Client: An arginine on a helix, with a loop tryptophan nearby, marks this site on the target, L-rhamnose mutarotase.

The target sequence is: MKMVTQMKTFAMALDLVDEPGSIEEYKEHHKNVWPEVKEGLLEIGIEGMEIYLLGDRLFMVVETKDDFDITTDFQKYTDSSDRAAQWDTLMRKYQKMTPFTEDGDWWAPMQRVFDLNPK

The starting minibinder is: SEVDRLVEKEVRAWFAVDPDPNERDVENMVDYLIARARRKGIDLRRYPDQLRARIWALLDYLRRQQ

How do they meet?

Consultant: All structures and outcomes here are computed predictions, with no experimental test behind them. That arginine, the target's Arg92, forms a salt bridge with binder Glu10 and touches binder Trp14, Asn28 and Tyr32. The binder mainly uses its first two helices. Each variant is compared with the parent, the best design so far.

Client: Do Val17Ile, Tyr32Phe and Arg39Gln improve binding to the target?

Consultant: No, they're predicted to be roughly neutral, so the parent stays. Its Val17 rests on target Gln86 and Leu90, Tyr32 on target Arg92, and Arg39 pairs with target Asp105. The variant has no reliable pose, so contacts cannot explain the tie.

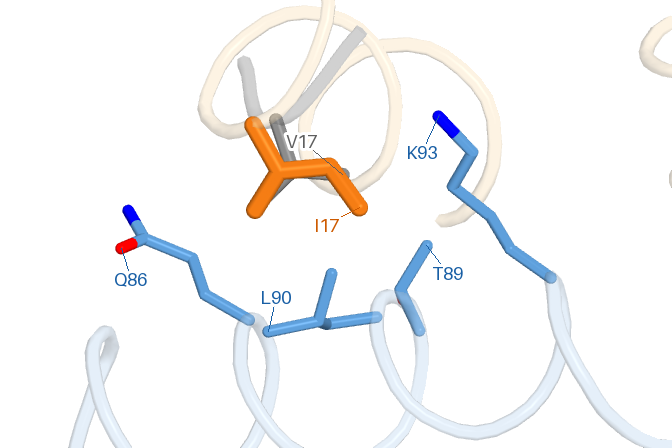
Val17Ile, with the old side chain gray, the new one orange, and target Gln86, Thr89, Leu90 and Lys93 blue. In every panel, a dashed line is a polar contact in that particular model; the text follows the consensus of the predictions, so the two can differ.

Client: Verdict on Lys9Arg, Trp14Leu and Pro21Ala?

Consultant: Highly beneficial in the prediction, and this becomes the parent. On the first helix, Arg9 keeps lysine's salt bridge to target Asp79 and adds a hydrogen bond to the target's Thr78 backbone. Leu14 still touches target Thr89 but leaves Arg92 and Lys93. Binder loop position 21 makes no lasting contact either way. Arginine's extra donors and leucine's smaller bulk may both help, but neither is isolated.

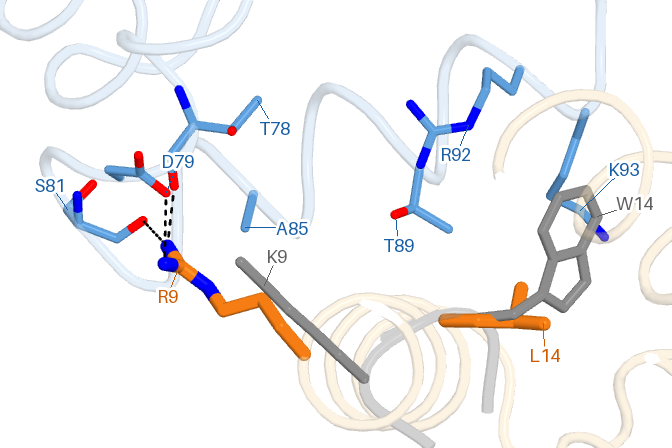
Lys9Arg and Trp14Leu with target Thr78, Asp79, Thr89, Arg92 and Lys93.

Client: Will the target be bound less tightly after Glu10Asp and Ala35Val?

Consultant: Yes, less tightly, as modelled. Asp10 keeps the bridge to target Arg92, while Val35, on the second helix, extends alanine's contact with target Gly104 to Met97 and Asp105. Binder Tyr32 loses its packing against target Gln75, but the contacts don't clearly explain the decline.

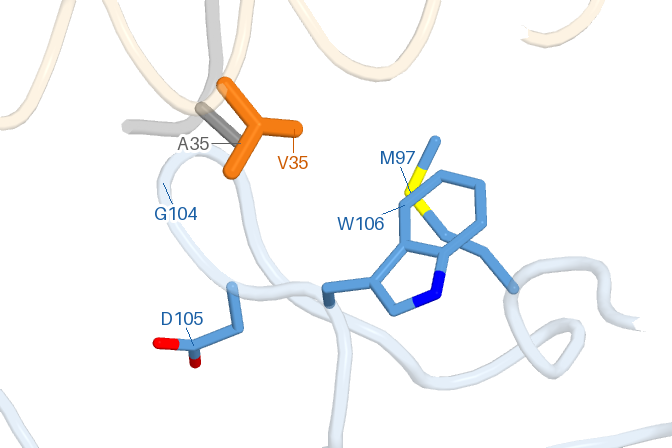
Ala35Val with target Met97, Gly104 and Asp105.

Client: Do Asp25Gln, Tyr32Leu and Ala35Tyr improve binding?

Consultant: No, they make predicted binding far worse, with no dependable pose. Gln25 removes the charge that pairs with target Lys93, and Leu32 cannot repeat tyrosine's hydrogen bond to target Gln75. Tyr35 may also be too bulky where alanine meets target Gly104.

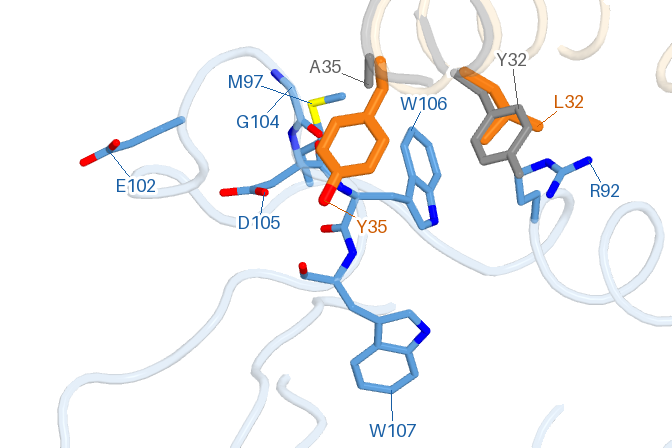
Ala35Tyr and Tyr32Leu laid onto the parent's pose, with target Arg92, Gly104 and Trp106.

Client: Verdict on Leu33Val, Ala35Val and Arg36Gln?

Consultant: Beneficial, by prediction, and all three carry forward. Val35 touches target Asp105 as well as Gly104. Gln36 gives up arginine's bridge to target Asp79 and only grazes Gln75, while binder position 33 stays off the interface. Ala35Val now appears in both a loss and a gain, so its companions seem to matter.

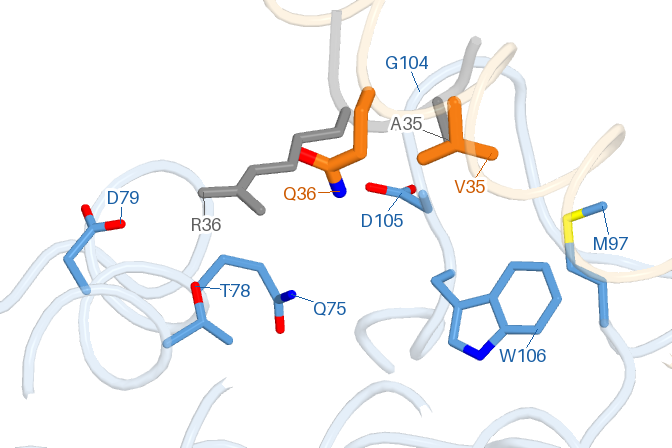
Ala35Val and Arg36Gln with target Gln75, Asp79, Gly104 and Asp105.

Client: Will the target be bound less tightly after Leu14Met, Tyr32Arg and Arg39Ser?

Consultant: Yes, far less tightly in the model. Met14 keeps target Thr89 but loses Lys93. Arg32 trades tyrosine's hydrogen bonds and contact with target Trp106 for a bridge to target Asp88, close to the like charge of Arg92. Short Ser39 loses the bonds to the target's Thr71 and Gly104 backbones and the Asp105 bridge. Any of these could contribute.

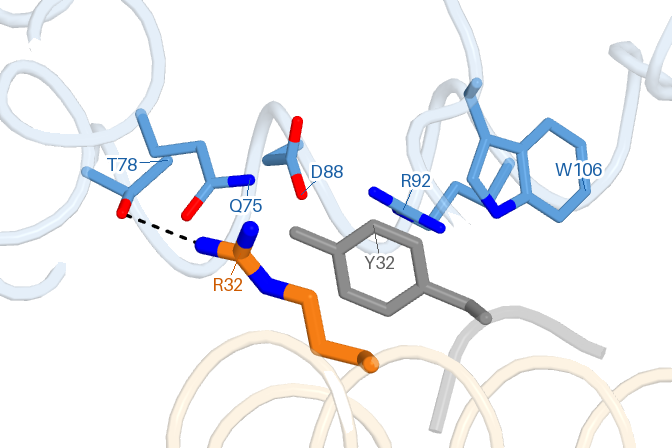
Tyr32Arg with target Gln75, Asp88, Arg92 and Trp106.

Client: Do Glu10Asn and Tyr32Lys improve binding?

Consultant: Yes, predicted binding improves, making this the parent. Asn10 lets go of target Thr89 and Arg92. Lys32 loses tyrosine's hydrogen bonds but bridges to target Asp88, lying against Arg92 despite their like charges. Elsewhere, binder Arg9 gains a bond to the target's Ser81 backbone, and binder Arg24 to its Arg92 backbone. These may matter, since the preceding variant also reaches Asp88 yet fares badly.

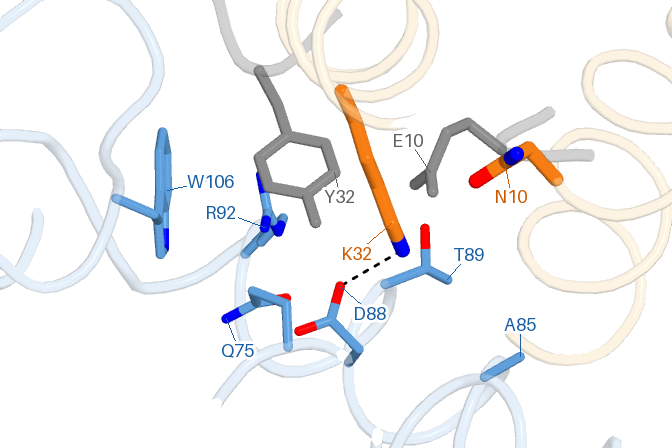
Tyr32Lys and Glu10Asn with target Asp88, Thr89 and Arg92.

Client: Verdict on Arg9Lys, Asp25Asn and Asn28Asp?

Consultant: Strongly detrimental, as computed, and the pose is uncertain. Arg9 spans target Asp79, Asp82 and nearby backbone, a network that lysine's single amino group probably cannot match. Asn25 loses the charge facing target Lys93, and Asp28 adds one where asparagine lies on target Trp106.

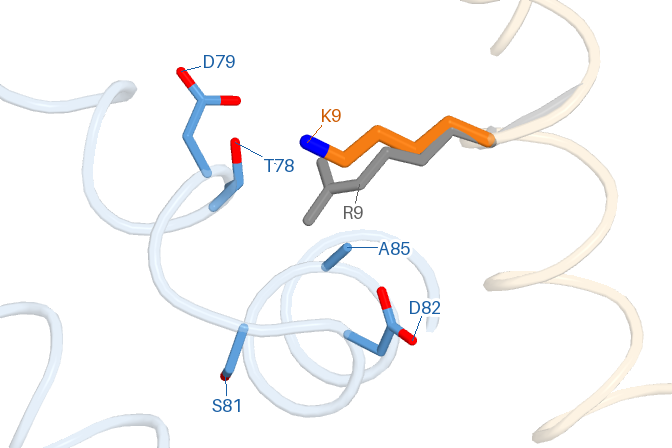
Arg9Lys laid onto the parent's pose, with target Thr78, Asp79, Ser81 and Asp82.

Client: Will the target be bound less tightly after Val17Pro and Arg38Lys?

Consultant: Yes, much weaker binding is expected, and no clear pose emerges. Val17 sits against target Gln86 and Leu90, whereas Arg38 only brushes target Gly104. Proline, which lacks a backbone amide hydrogen, may distort the end of the first helix.

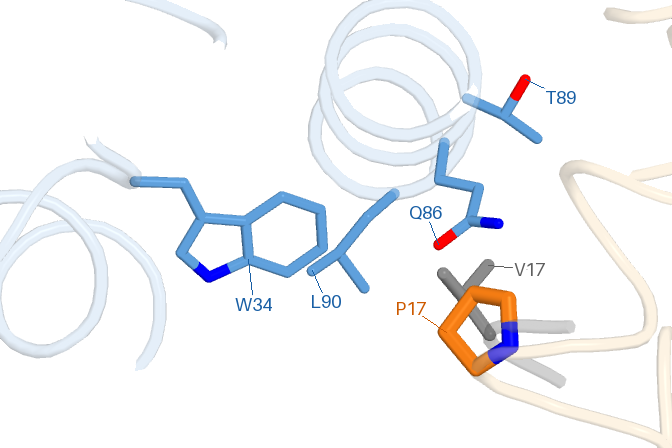
Val17Pro with target Trp34, Gln86 and Leu90.

Client: Do Arg9Leu, Lys32His and Arg38Tyr improve binding?

Consultant: No, modelled binding is far worse, without a trustworthy pose. Leucine cannot pair with target Asp79 and Asp82, and mostly neutral histidine is probably a poor partner for target Asp88. Binder position 38 has little contact to lose.

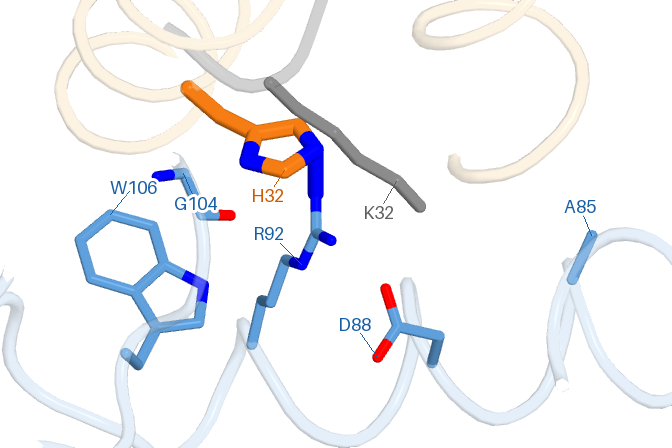
Lys32His with target Asp88, Arg92 and Trp106.

Client: Verdict on Ala16Lys, Asp18Glu and Arg24Lys?

Consultant: Very detrimental in the prediction, with the placement unresolved. In the parent, Ala16 touches target Gln86, Asp18 pairs with target Lys93, and Arg24 bonds to the target backbone at Arg92, Lys93 and Gln95. Glu18 and Lys24 preserve charge, so altered geometry or the added bulk and charge of Lys16 may be responsible.

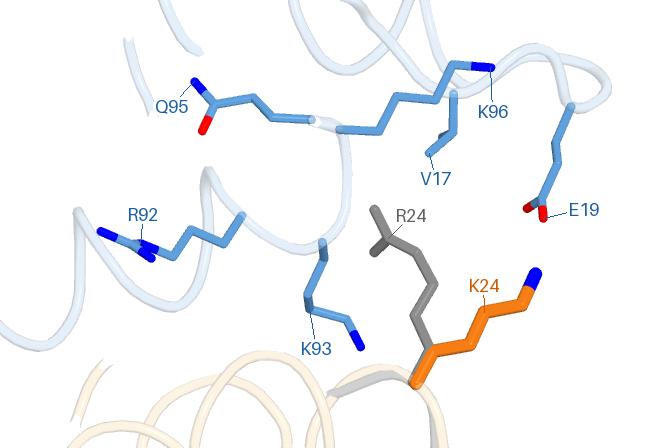
Arg24Lys laid onto the parent's pose, with target Arg92, Lys93 and Gln95.

Client: Will the target be held less tightly after Leu14Val, Ala16Val and Lys32Pro?

Consultant: Yes, far less tightly by prediction, and no pose is convincing. Proline removes the partner of target Asp88 and may kink the second helix. The valines, replacing residues that touch target Thr89 and Gln86, also favor helices less.

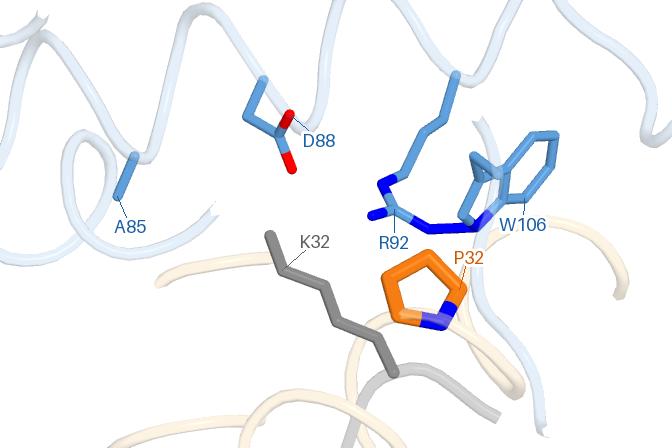
Lys32Pro with target Ala85, Asp88 and Arg92.

Client: Do Leu14Tyr and Lys32Arg improve binding?

Consultant: No, computed binding is much worse, and the new contacts are unknown. Tyrosine may crowd the spot where leucine meets target Thr89. Arginine keeps lysine's charge but might fit less well beside target Asp88 and Arg92. Both variants with binder Arg32 also change Leu14, so the effects can't be separated.

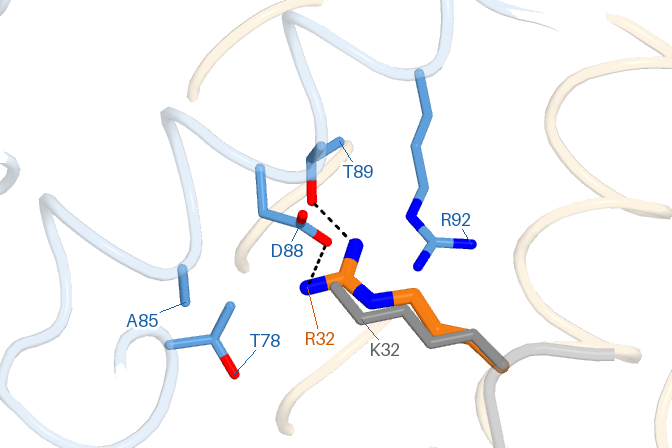
Lys32Arg with target Asp88, Thr89 and Arg92.

Client: Verdict on Ala13Phe, Val17Thr and Arg24Lys?

Consultant: Severely detrimental as modelled, with no settled pose. Ala13 lies against target Ala85 and Gln86, perhaps leaving no room for a ring. Thr17 makes the contact with target Leu90 more polar, and Lys24 again puts arginine's backbone bonds at risk.

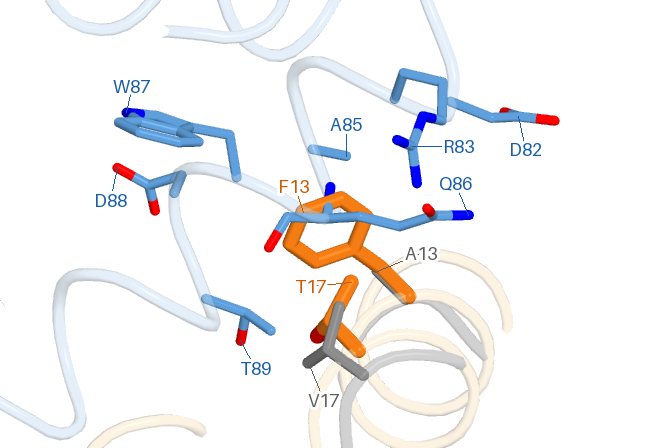
Ala13Phe and Val17Thr laid onto the parent's pose, with target Ala85, Gln86 and Thr89.

Client: Will the target be bound less tightly after Arg9Ser, Leu14Lys and Asp18Tyr?

Consultant: Yes, a large loss is predicted, and the binder can't be placed reliably. Ser9 and Tyr18 lack the charges that pair with target Asp79, Asp82 and Lys93. Lys14 replaces the nonpolar contact on target Thr89 and might be repelled by target Arg92 and Lys93.

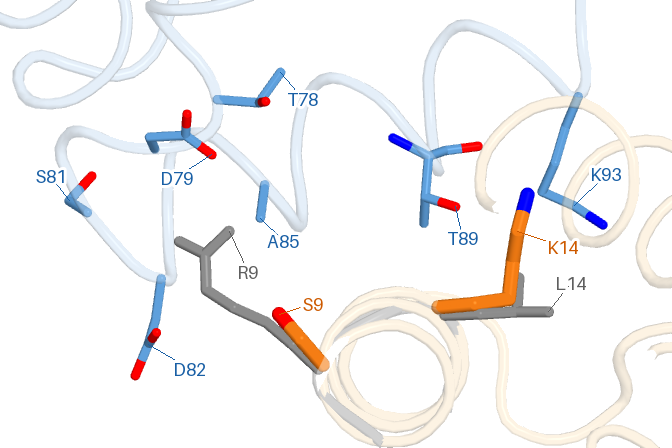
Arg9Ser and Leu14Lys laid onto the parent's pose, with target Asp79, Asp82, Thr89 and Lys93.

Client: Do Leu14Ile and Arg24Ala improve binding?

Consultant: No, expected binding is far worse, and the pose is doubtful. Alanine's methyl cannot hydrogen bond to the target backbone at Arg92, Lys93 and Gln95. That is a plausible cause, although isoleucine's different branching against target Thr89 could also count.

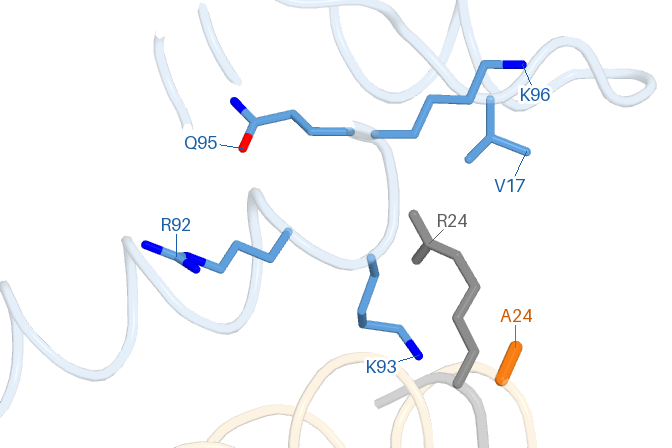
Arg24Ala with target Arg92, Lys93 and Gln95.

Client: Verdict on Arg39Ala, Tyr47Arg and Arg54Gln?

Consultant: About neutral in the prediction, so the parent stays. In this parent Arg39 only skims target Thr72 and Gln75, so alanine probably gives up little. Binder positions 47, in a loop, and 54, on the third helix, have no persistent target contact before or after.

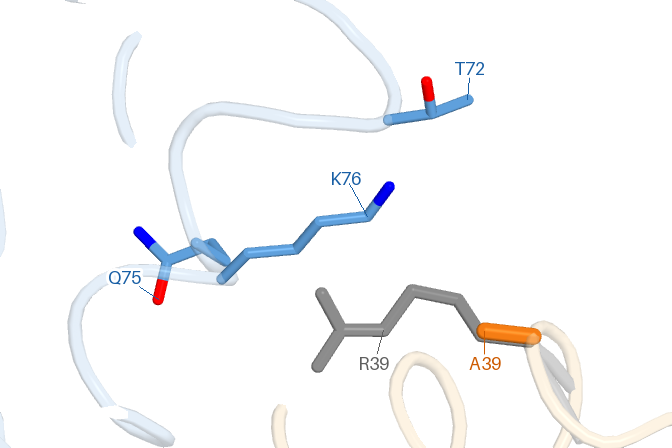
Arg39Ala with target Thr72, Gln75 and Lys76.

Client: Will the target be bound less tightly after Arg9Pro and Asp18Leu?

Consultant: Yes, less tightly, as computed. Pro9 loses the whole network around target Asp79 and Asp82. Leu18 nestles against target Leu90 and Lys93, but that lysine loses its bridges to binder positions 18 and 25. The new packing may compensate in part.

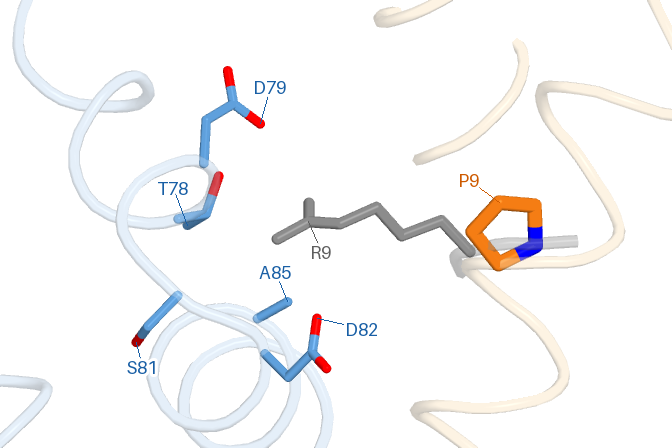
Arg9Pro with target Thr78, Asp79, Ser81 and Asp82.

Client: Do Arg9Val, Asp18Trp and Val35Leu improve binding?

Consultant: No, predicted binding is far worse, with no credible pose. Val9 cannot bridge to the target's aspartates, nor Trp18 to its Lys93. Leu35 also adds bulk where valine meets target Gly104, which may crowd that loop.

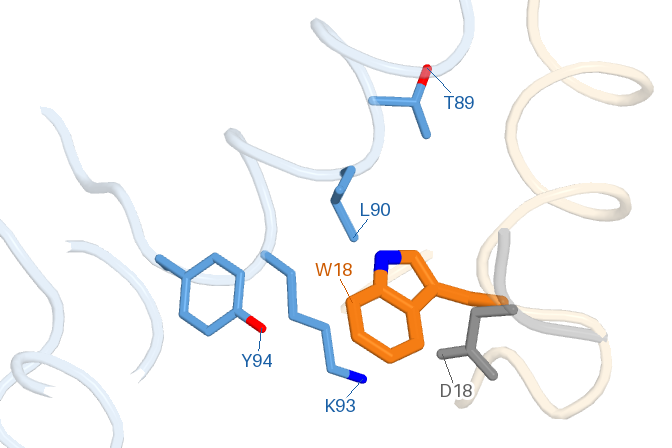
Asp18Trp with target Thr89, Leu90, Lys93 and Tyr94.

Client: Which design comes out best?

Consultant: The one carrying Lys9Arg, Glu10Asn, Trp14Leu, Pro21Ala, Tyr32Lys, Leu33Val, Ala35Val and Arg36Gln. It is predicted to bind far better than the start, with a confidently modelled interface.

Its sequence is: SEVDRLVERNVRALFAVDPDANERDVENMVDKVIVQARRKGIDLRRYPDQLRARIWALLDYLRRQQ

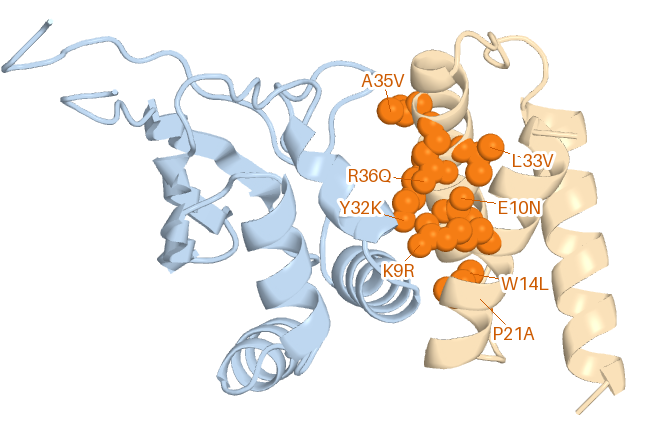
The final complex, with the target pale blue, the binder pale orange, and side chains that differ from the start as orange spheres.

Client: What does this target want from a binder?

Consultant: The predictions favor arginine at binder position 9, reaching target Asp79, Asp82 and adjacent backbone, and at 24, bonding to the target backbone at Arg92, Lys93 and Gln95. They favor aspartates at 18 and 25 around target Lys93, and lysine at 32 opposite target Asp88.

Between these polar anchors they prefer modest nonpolar side chains: binder Ala13, Leu14, Ala16 and Val17 along the target helix from Ala85 to Leu90. Binder Asn28 covers target Trp106, and binder Val35 meets target Gly104. Binder positions 39, 47 and 54 appear tolerant in the final design.

They disfavor replacing the anchoring arginines, even with lysine, removing the paired charges, putting proline in the contacting helices, or adding aromatic bulk at 13, 14, 18 or 35. Because every variant combines mutations, each of these preferences remains an inference.